The target is an ABM domain-containing protein from bacteria.

Target sequence: MECFIFARFHARRGNESAVARALLEVVAPSREEPGCLSIHAFRSTRDPQLFYIHSRWKDEAAFENHAGLPHTVRFVGRVETLIDHPLEVTRAERIG

Starting minibinder: MRLTPRERRRALRQLERQYLAGLRFIAAIFEDEGGEDASRRQNRMRRRNRRNYRKRYREIARS

Co-folded model of the target and the binder:
Amino acid sequence: MECFIFARFHARRGNESAVARALLEVVAPSREEPGCLSIHAFRSTRDPQLFYIHSRWKDEAAFENHAGLPHTVRFVGRVETLIDHPLEVTRAERIG
Amino acid sequence: MRLTPRERRRALRQLERQYLAGLRFIAAIFEDEGGEDASRRQNRMRRRNRRNYRKRYREIARS
């Protein structure tokens, strides 16, 4: 069953560009994973400190594999130094 | 290629930070999820994070 992930990142003031760059660096290799159906990064149009990733995975195992890959591990370590709230990760199922 | 002692210390500190961030990421993935299945999956991910950390630690220490 497909797995949908919403991730939310709140950049510390002044780190907005660095967060954006980190998001772009992780989505590119993630998109190439066999289990990745889609992945995109977003910035809020109202709040320049607020960013999101939405991703879709073949199944939960594919997402869990992604979570342990080198590009993901590096991303998490890097972005954590740039944000002022704990990153939020929400699993969802499609209802429409 | 061998690392200087200063470079090795820096790499190990960075690795430790990545390890701890990985634990918080796993916790975020399973936040508010309970049950036996969620616990098993979380523990599997935590064990993998620890194994990767130990492998990288040995590689850096040996450099």

Every structure and binding outcome here comes from prediction, and none has been measured.

Problem: In the binder, Phe25 lies against target Ala67, Thr72, Val76, Leu87 and Val89, Phe30 grazes target Glu64 and Arg91, and Arg41 forms salt bridges with target Glu60 and Glu64. What does F25V/F30Q/R41M do?

Solution: This trial is predicted to be strongly deleterious, and no reliable complex emerges. Valine probably underfills a broad hydrophobic patch, while methionine cannot pair with the glutamates.

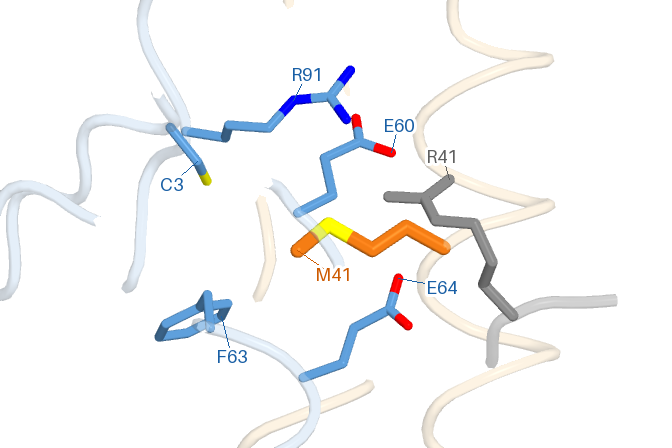
R41M near target Glu60, Glu64 and Arg91, with the old side chain gray, the new one orange and target residues blue. These views use one predicted model apiece and draw its polar contacts as dashes; the discussion ignores those that don't recur across predictions.

Problem: Binder Gln18 touches target Val73, Phe25 covers the hydrophobic patch, and Arg48 hydrogen-bonds to the backbone of target Glu64. How does Q18E/F25K/R48K fare?

Solution: It comes out far behind in the prediction, without a convincing placement. Burying lysine's charge among nonpolar side chains is a likely cost.

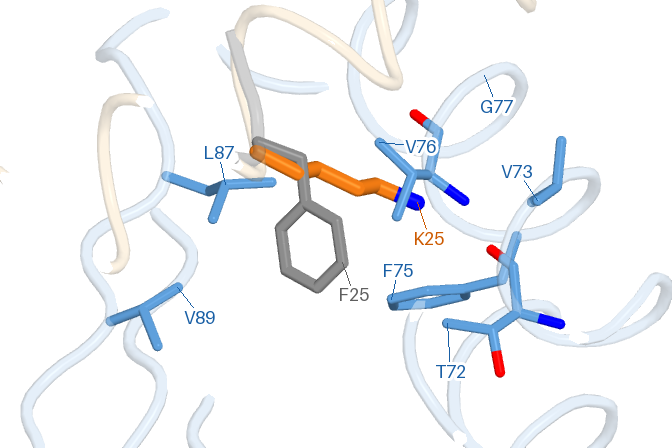
F25K, overlaid on the earlier pose, among target Thr72, Val76, Leu87 and Val89.

Problem: Binder Gln18 and Ala28 rest on target Val73 and Val89 respectively, while Arg41 pairs with the two target glutamates. What follows from Q18T/A28E/R41L?

Solution: The swaps are predicted to be highly deleterious, leaving the binding mode uncertain. Adding charge beside a valine while removing it beside the glutamates may mismatch both surfaces.

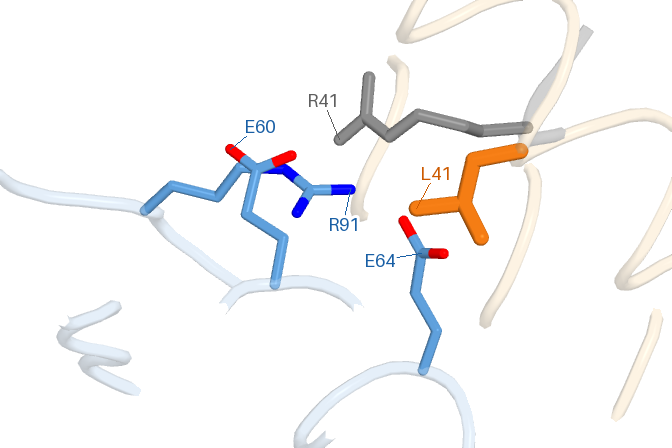
R41L, overlaid on the earlier pose, beside target Glu60, Glu64 and Arg91.

Problem: Binder Gln18 meets target Val73, Phe25 occupies the hydrophobic patch, and Asn49, on the second helix, has no steady partner. What about Q18D/F25Y/N49L?

Solution: The combination is predicted to be beneficial and becomes the parent sequence, the base for further swaps. Asp18 forms a salt bridge with target Arg74, Tyr25 keeps the old ring's contacts, and Leu49 settles on target Gly68, where the lack of a side chain allows a close approach. Binder Gln14 also reaches Arg74 and Asn52 bonds to the Gly68 backbone, though Arg41 lets go of target Glu64. Any of the three swaps could contribute.

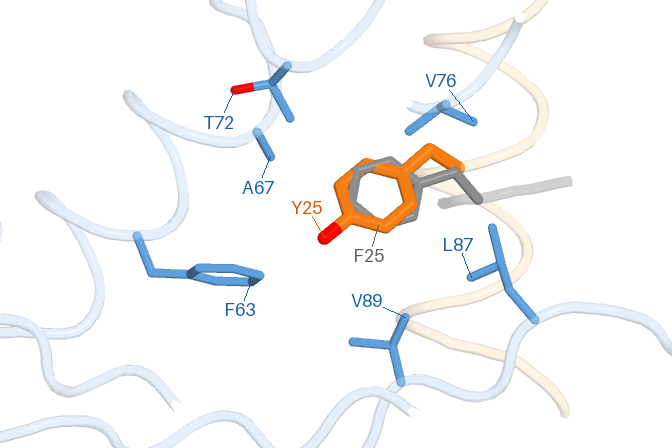
F25Y among target Ala67, Thr72, Val76, Leu87 and Val89.

Problem: Binder Ile29 contacts target Phe63 and Val89, Phe30 and the loop residue Glu33 engage target Arg91, and Arg48 now leans on target Asn65. Where does I29V/F30Q/E33N/R48K land?

Solution: It is predicted to be neutral, so the parent sequence stays. Val29 keeps both partners, Gln30 makes backbone hydrogen bonds with target Val89 and Arg91, and Lys48 bonds to Asn65. Asn33 gives up the salt bridge to Arg91, which seems either dispensable or compensated.

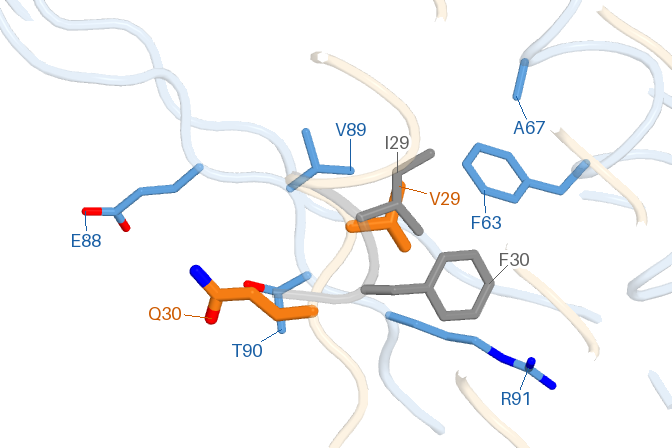
I29V/F30Q beside target Phe63, Val89 and Arg91.

Problem: Binder Asp18 and Glu33 pair with target Arg74 and Arg91, Gly22 skims target Val73, and Leu49 covers target Gly68. What is the effect of D18Q/G22M/E33L/L49N?

Solution: The trial comes out about level in the prediction and is not kept. Gln18 returns to Val73, Met22 reaches target Val73 and Val76, Leu33 lies along Arg91, and Asn49 disengages. New packing may offset the lost salt bridges.

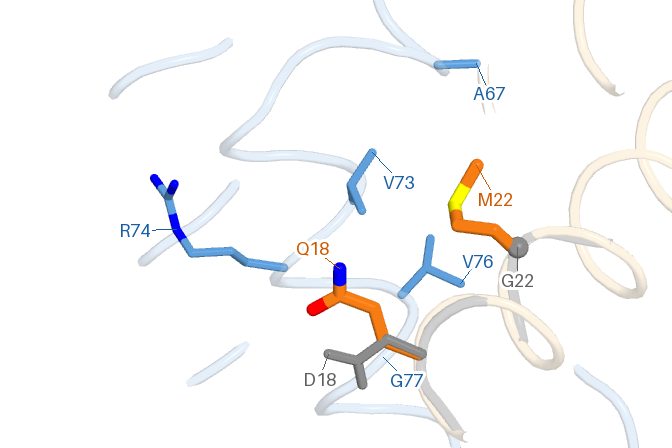
D18Q/G22M near target Val73, Arg74 and Val76, with the old binder overlaid on the new pose.

Problem: Binder Gln14 and Asp18 contact target Arg74, Ala28 brushes target Val89, and Ile29 sits against target Phe63 and Val89. How does Q14M/D18L/A28G/I29M compare?

Solution: It falls far behind the parent sequence in the prediction, with no dependable pose. Glycine may loosen the first helix, and methionine may fit less well than branched isoleucine.

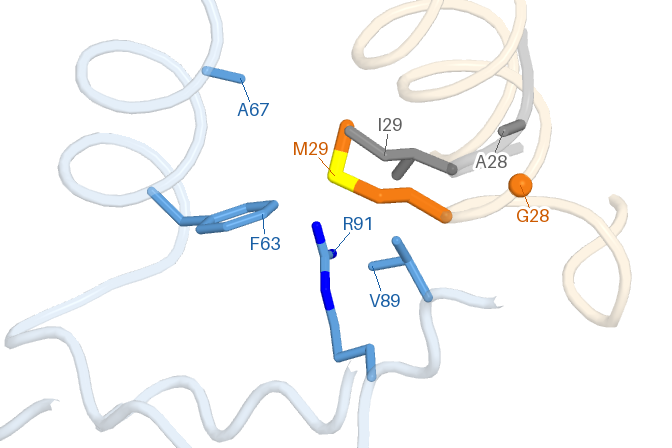
A28G/I29M next to target Phe63 and Val89.

Problem: Binder Arg24 pairs with target Glu80, Phe30 and Glu33 meet target Arg91, and Asn52 bonds to the backbone of target Gly68. What happens with R24Y/F30K/E33Y/N52S?

Solution: The set is predicted to be strongly deleterious, and the binder finds no clear seat. Possibly too many polar links go at once, while Lys30 brings positive charge toward Arg91.

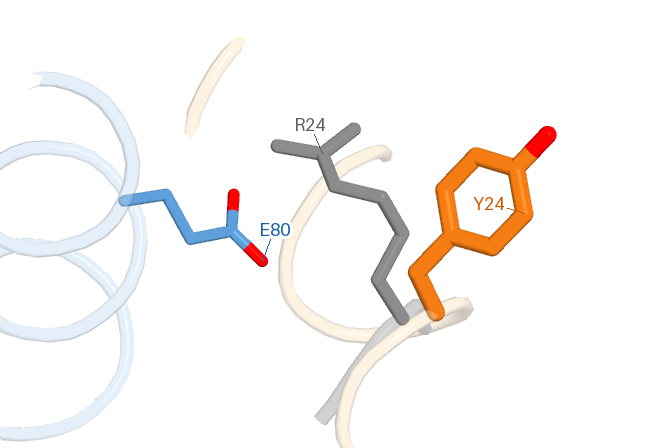
R24Y, overlaid on the earlier pose, opposite target Glu80.

Problem: Binder Ala21 touches target Val76, Glu33 and Arg44 pair with target Arg91 and Glu64, and Asn52 bonds to target Gly68. What comes of A21G/E33D/R44K/N52R?

Solution: This variant comes out far behind in the prediction. Arg52 keeps the backbone bond and adds one to target Asn65, but Asp33 and Lys44 lose their partners, Gly21 scarcely reaches Val76, and Ile29 leaves target Val89. Weaker packing along the first helix may outweigh the extra bond.

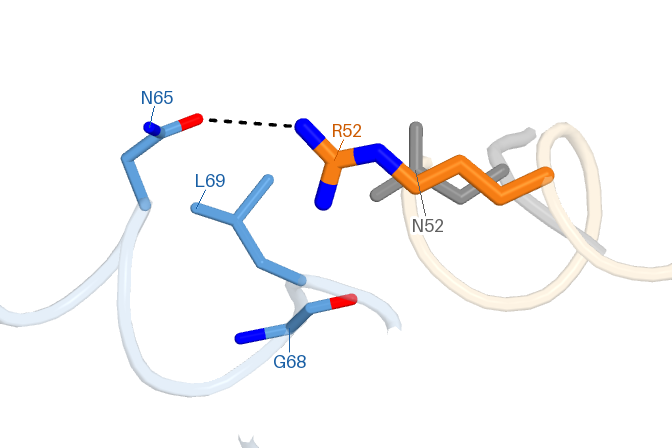
N52R beside target Asn65, Gly68 and Leu69.

Problem: Binder Asp18, Glu33, Arg48 and Asn52 contact target Arg74, Arg91, Asn65 and Gly68, in that order. What does the less polar D18Y/E33Y/R48M/N52L do?

Solution: It is predicted to be very deleterious. Tyr18 lies on target Arg74 and Gly77, Met48 on Asn65 and Gly68, and Leu52 on target Pro70 and Val73, while Tyr33 hardly engages. This packing apparently cannot replace the salt bridges and backbone hydrogen bond together.

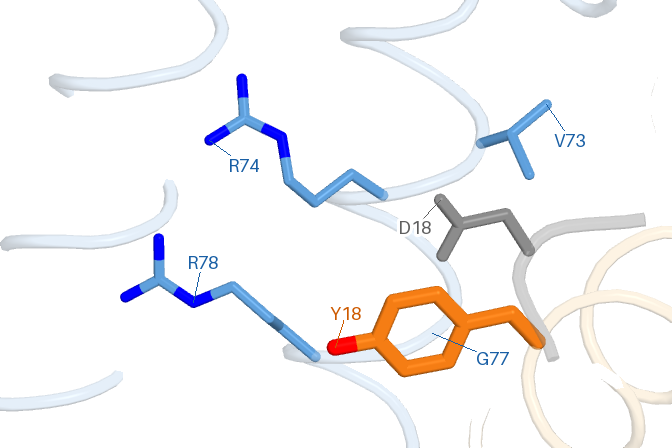
D18Y near target Val73, Arg74 and Gly77.

Problem: Binder Ala21 faces target Val76, Arg44 and Met45 contact target Glu64, and Arg48 touches target Asn65. How does A21L/R44N/M45R/R48T turn out?

Solution: The prediction puts it far behind and yields no trustworthy complex. Leucine might crowd a spot suited to alanine, though the second-helix swaps could equally be responsible.

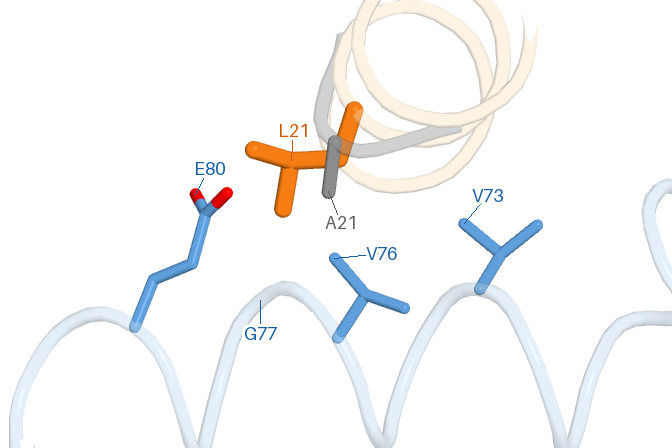
A21L facing target Val73, Val76 and Glu80.

Problem: Binder Ile29 rests on target Phe63 and Val89, Glu33 pairs with target Arg91, and Met45 and Arg48 touch target Glu64 and Asn65. What if I29W/E33Y/M45H/R48Y gives each a ring?

Solution: The swaps are predicted to be severely deleterious, with the pose unresolved. Tryptophan is plausibly too bulky for the space that isoleucine and valine both fit.

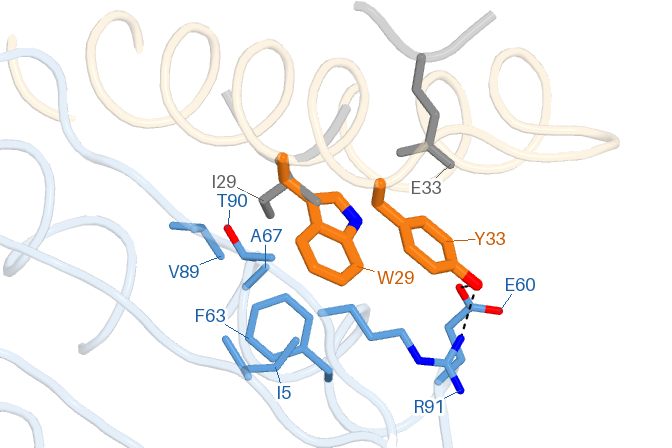
I29W/E33Y near target Glu60, Phe63, Val89 and Arg91.

Problem: Binder Gly22 just reaches target Val73, Ile29 contacts target Phe63 and Val89, and Phe30 leans on target Arg91. Where does G22L/I29Q/F30Q end up?

Solution: It comes out far behind in the prediction and cannot be placed reliably. F30Q and a larger residue at 22 each appeared in neutral trials, so suspicion falls on polar Gln29 facing hydrophobic partners.

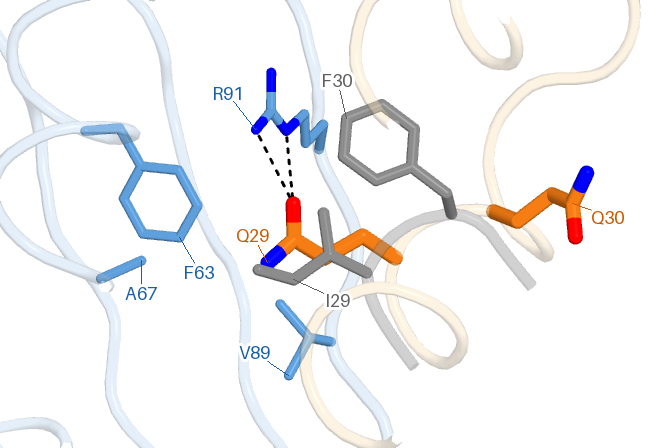
I29Q/F30Q beside target Phe63, Val89 and Arg91.

Problem: Binder Gln14 touches target Arg74, Arg44 pairs with target Glu64, and Leu49 sits on target Gly68. What does Q14N/R44Y/L49F bring?

Solution: This trial is predicted to be strongly deleterious. Phe49 spreads over target Ala67, Gly68 and Val73, but Asn14 and Tyr44 find no steady partner, and binder Asp18 loses Arg74. The larger ring may shift the binder, although the contacts alone do not explain so large a drop.

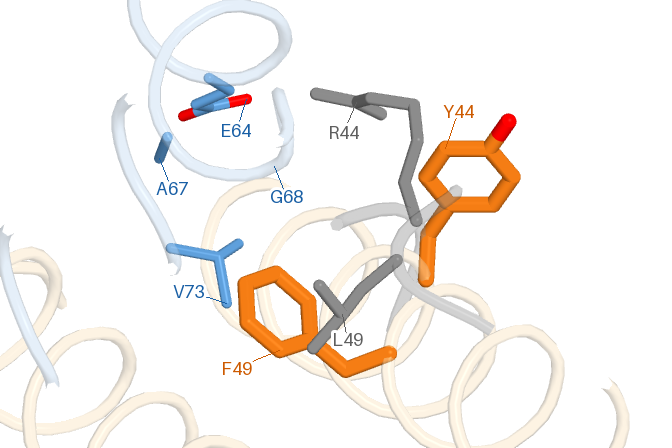
R44Y/L49F near target Glu64, Ala67, Gly68 and Val73.

Problem: Binder Ala28 and Ile29 sit by target Val89, while Glu33 and Arg41 pair with target Arg91 and Glu60. How does A28F/I29V/E33M/R41H do?

Solution: It lands far behind in the prediction, with no credible docking. Val29 and an uncharged residue at 33 were tolerated earlier, which points toward the bulk of Phe28 or the loss of Arg41.

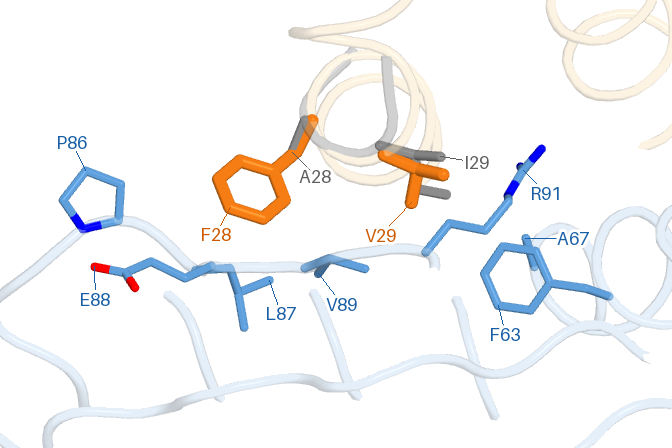
A28F/I29V beside target Phe63, Leu87 and Val89.

Problem: Binder Gly22 grazes target Val73, Tyr25 fills the hydrophobic patch, and Glu33 pairs with target Arg91. What results from G22M/Y25F/E33Q?

Solution: The combination is predicted to be highly deleterious. Met22 touches target Ala67, Val73 and Val76, while Phe25 retains only target Val76, Leu87 and Val89. Gln33 makes little contact, and binder Gln14 and Asp18 leave target Arg74. Met22 was tolerated alongside tyrosine, so it may displace phenylalanine more easily.

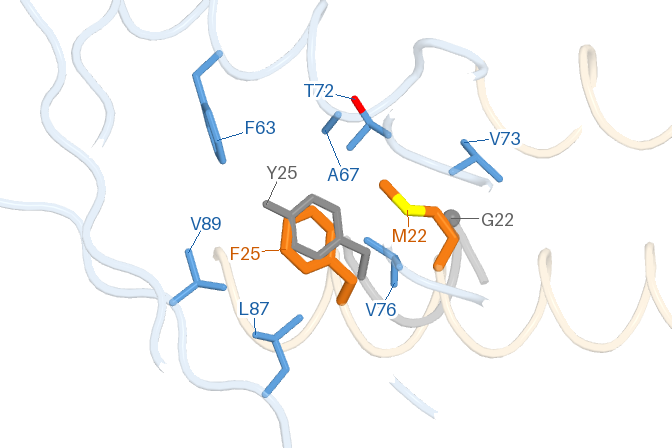
G22M/Y25F among target Ala67, Val73, Val76 and Val89.

Problem: Binder Ala21 meets target Val76, Ile29 meets target Phe63 and Val89, and Glu33 pairs with target Arg91. What about A21S/I29L/E33W?

Solution: It comes out far behind in the prediction, and no well-defined complex forms. Serine's polarity, leucine's different branching and tryptophan's size are all possible causes.

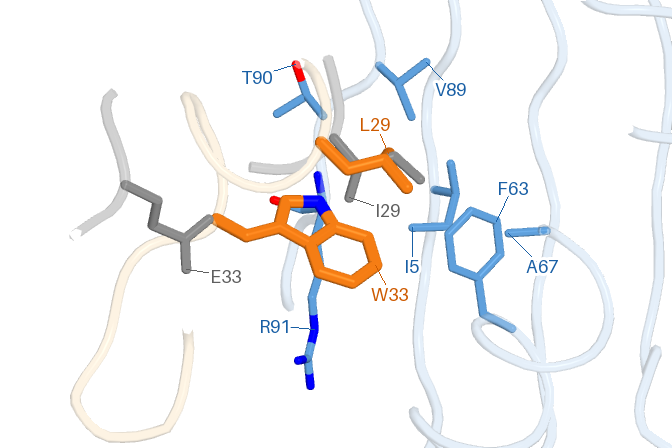
I29L/E33W near target Phe63, Val89 and Arg91.

Problem: Binder Met45 lies against target Glu64, while Glu16, Arg17 and Arg50 have no lasting contact with the target. How does E16K/R17Q/M45A/R50L fare?

Solution: It comes out ahead in the prediction and becomes the parent sequence. Ala45 only brushes Glu64, and the other new residues still lack steady partners. Binder Phe30 moves from target Arg91 to Glu64, Arg41 presses on Glu64 as Arg44 releases it, and the Ile29 backbone hydrogen-bonds to Arg91. Alanine may make room for this rearrangement, but the other swaps could also act through charge or helix stability.

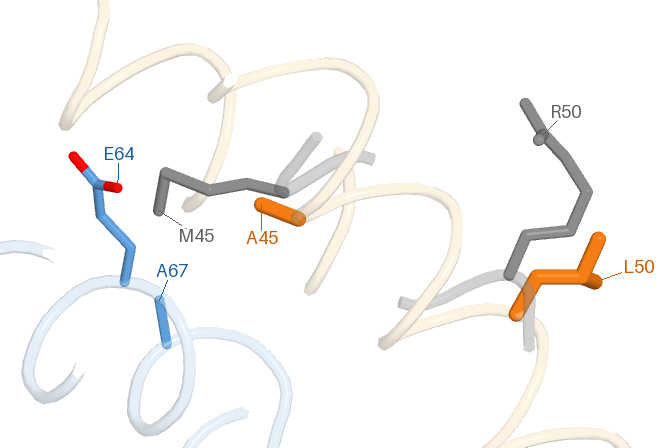
M45A/R50L with target Glu64 and Ala67.

The best design overall carries Q18D/F25Y/N49L and E16K/R17Q/M45A/R50L: MRLTPRERRRALRQLKQDYLAGLRYIAAIFEDEGGEDASRRQNRARRRLLRNYRKRYREIARS

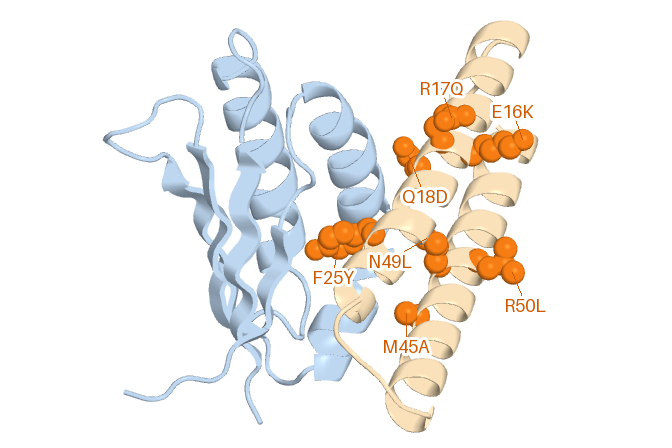
The final complex, with the target pale blue, the binder pale orange and side chains changed from the start as orange spheres.

The predictions favor a binder whose first helix fits the target's hydrophobic patch closely, though swaps always came in groups and each preference is an inference. Binder position 25 suits an aromatic ring, tyrosine in the best design, spanning target Ala67, Thr72, Val76, Leu87 and Val89. Position 29 suits a beta-branched isoleucine or valine against target Phe63, and positions 21 and 28 do best as alanine.

Around that core, the predictions favor binder Arg41 by target Glu60 and Glu64, Arg24 by target Glu80, and Asn52 bonded to the backbone of target Gly68. Binder Asp18 by target Arg74, Leu49 on Gly68 and a small Ala45 each belong to a beneficial set. Binder positions 18, 30, 33, 48 and 49 accept some alternatives, so not every salt bridge appears essential.

The changes to avoid, on this computed evidence, are a small or charged residue at 25, a polar or bulky one at 21, 28 or 29, glycine in place of the first helix's contact alanines, and trading several polar links at once for nonpolar contact.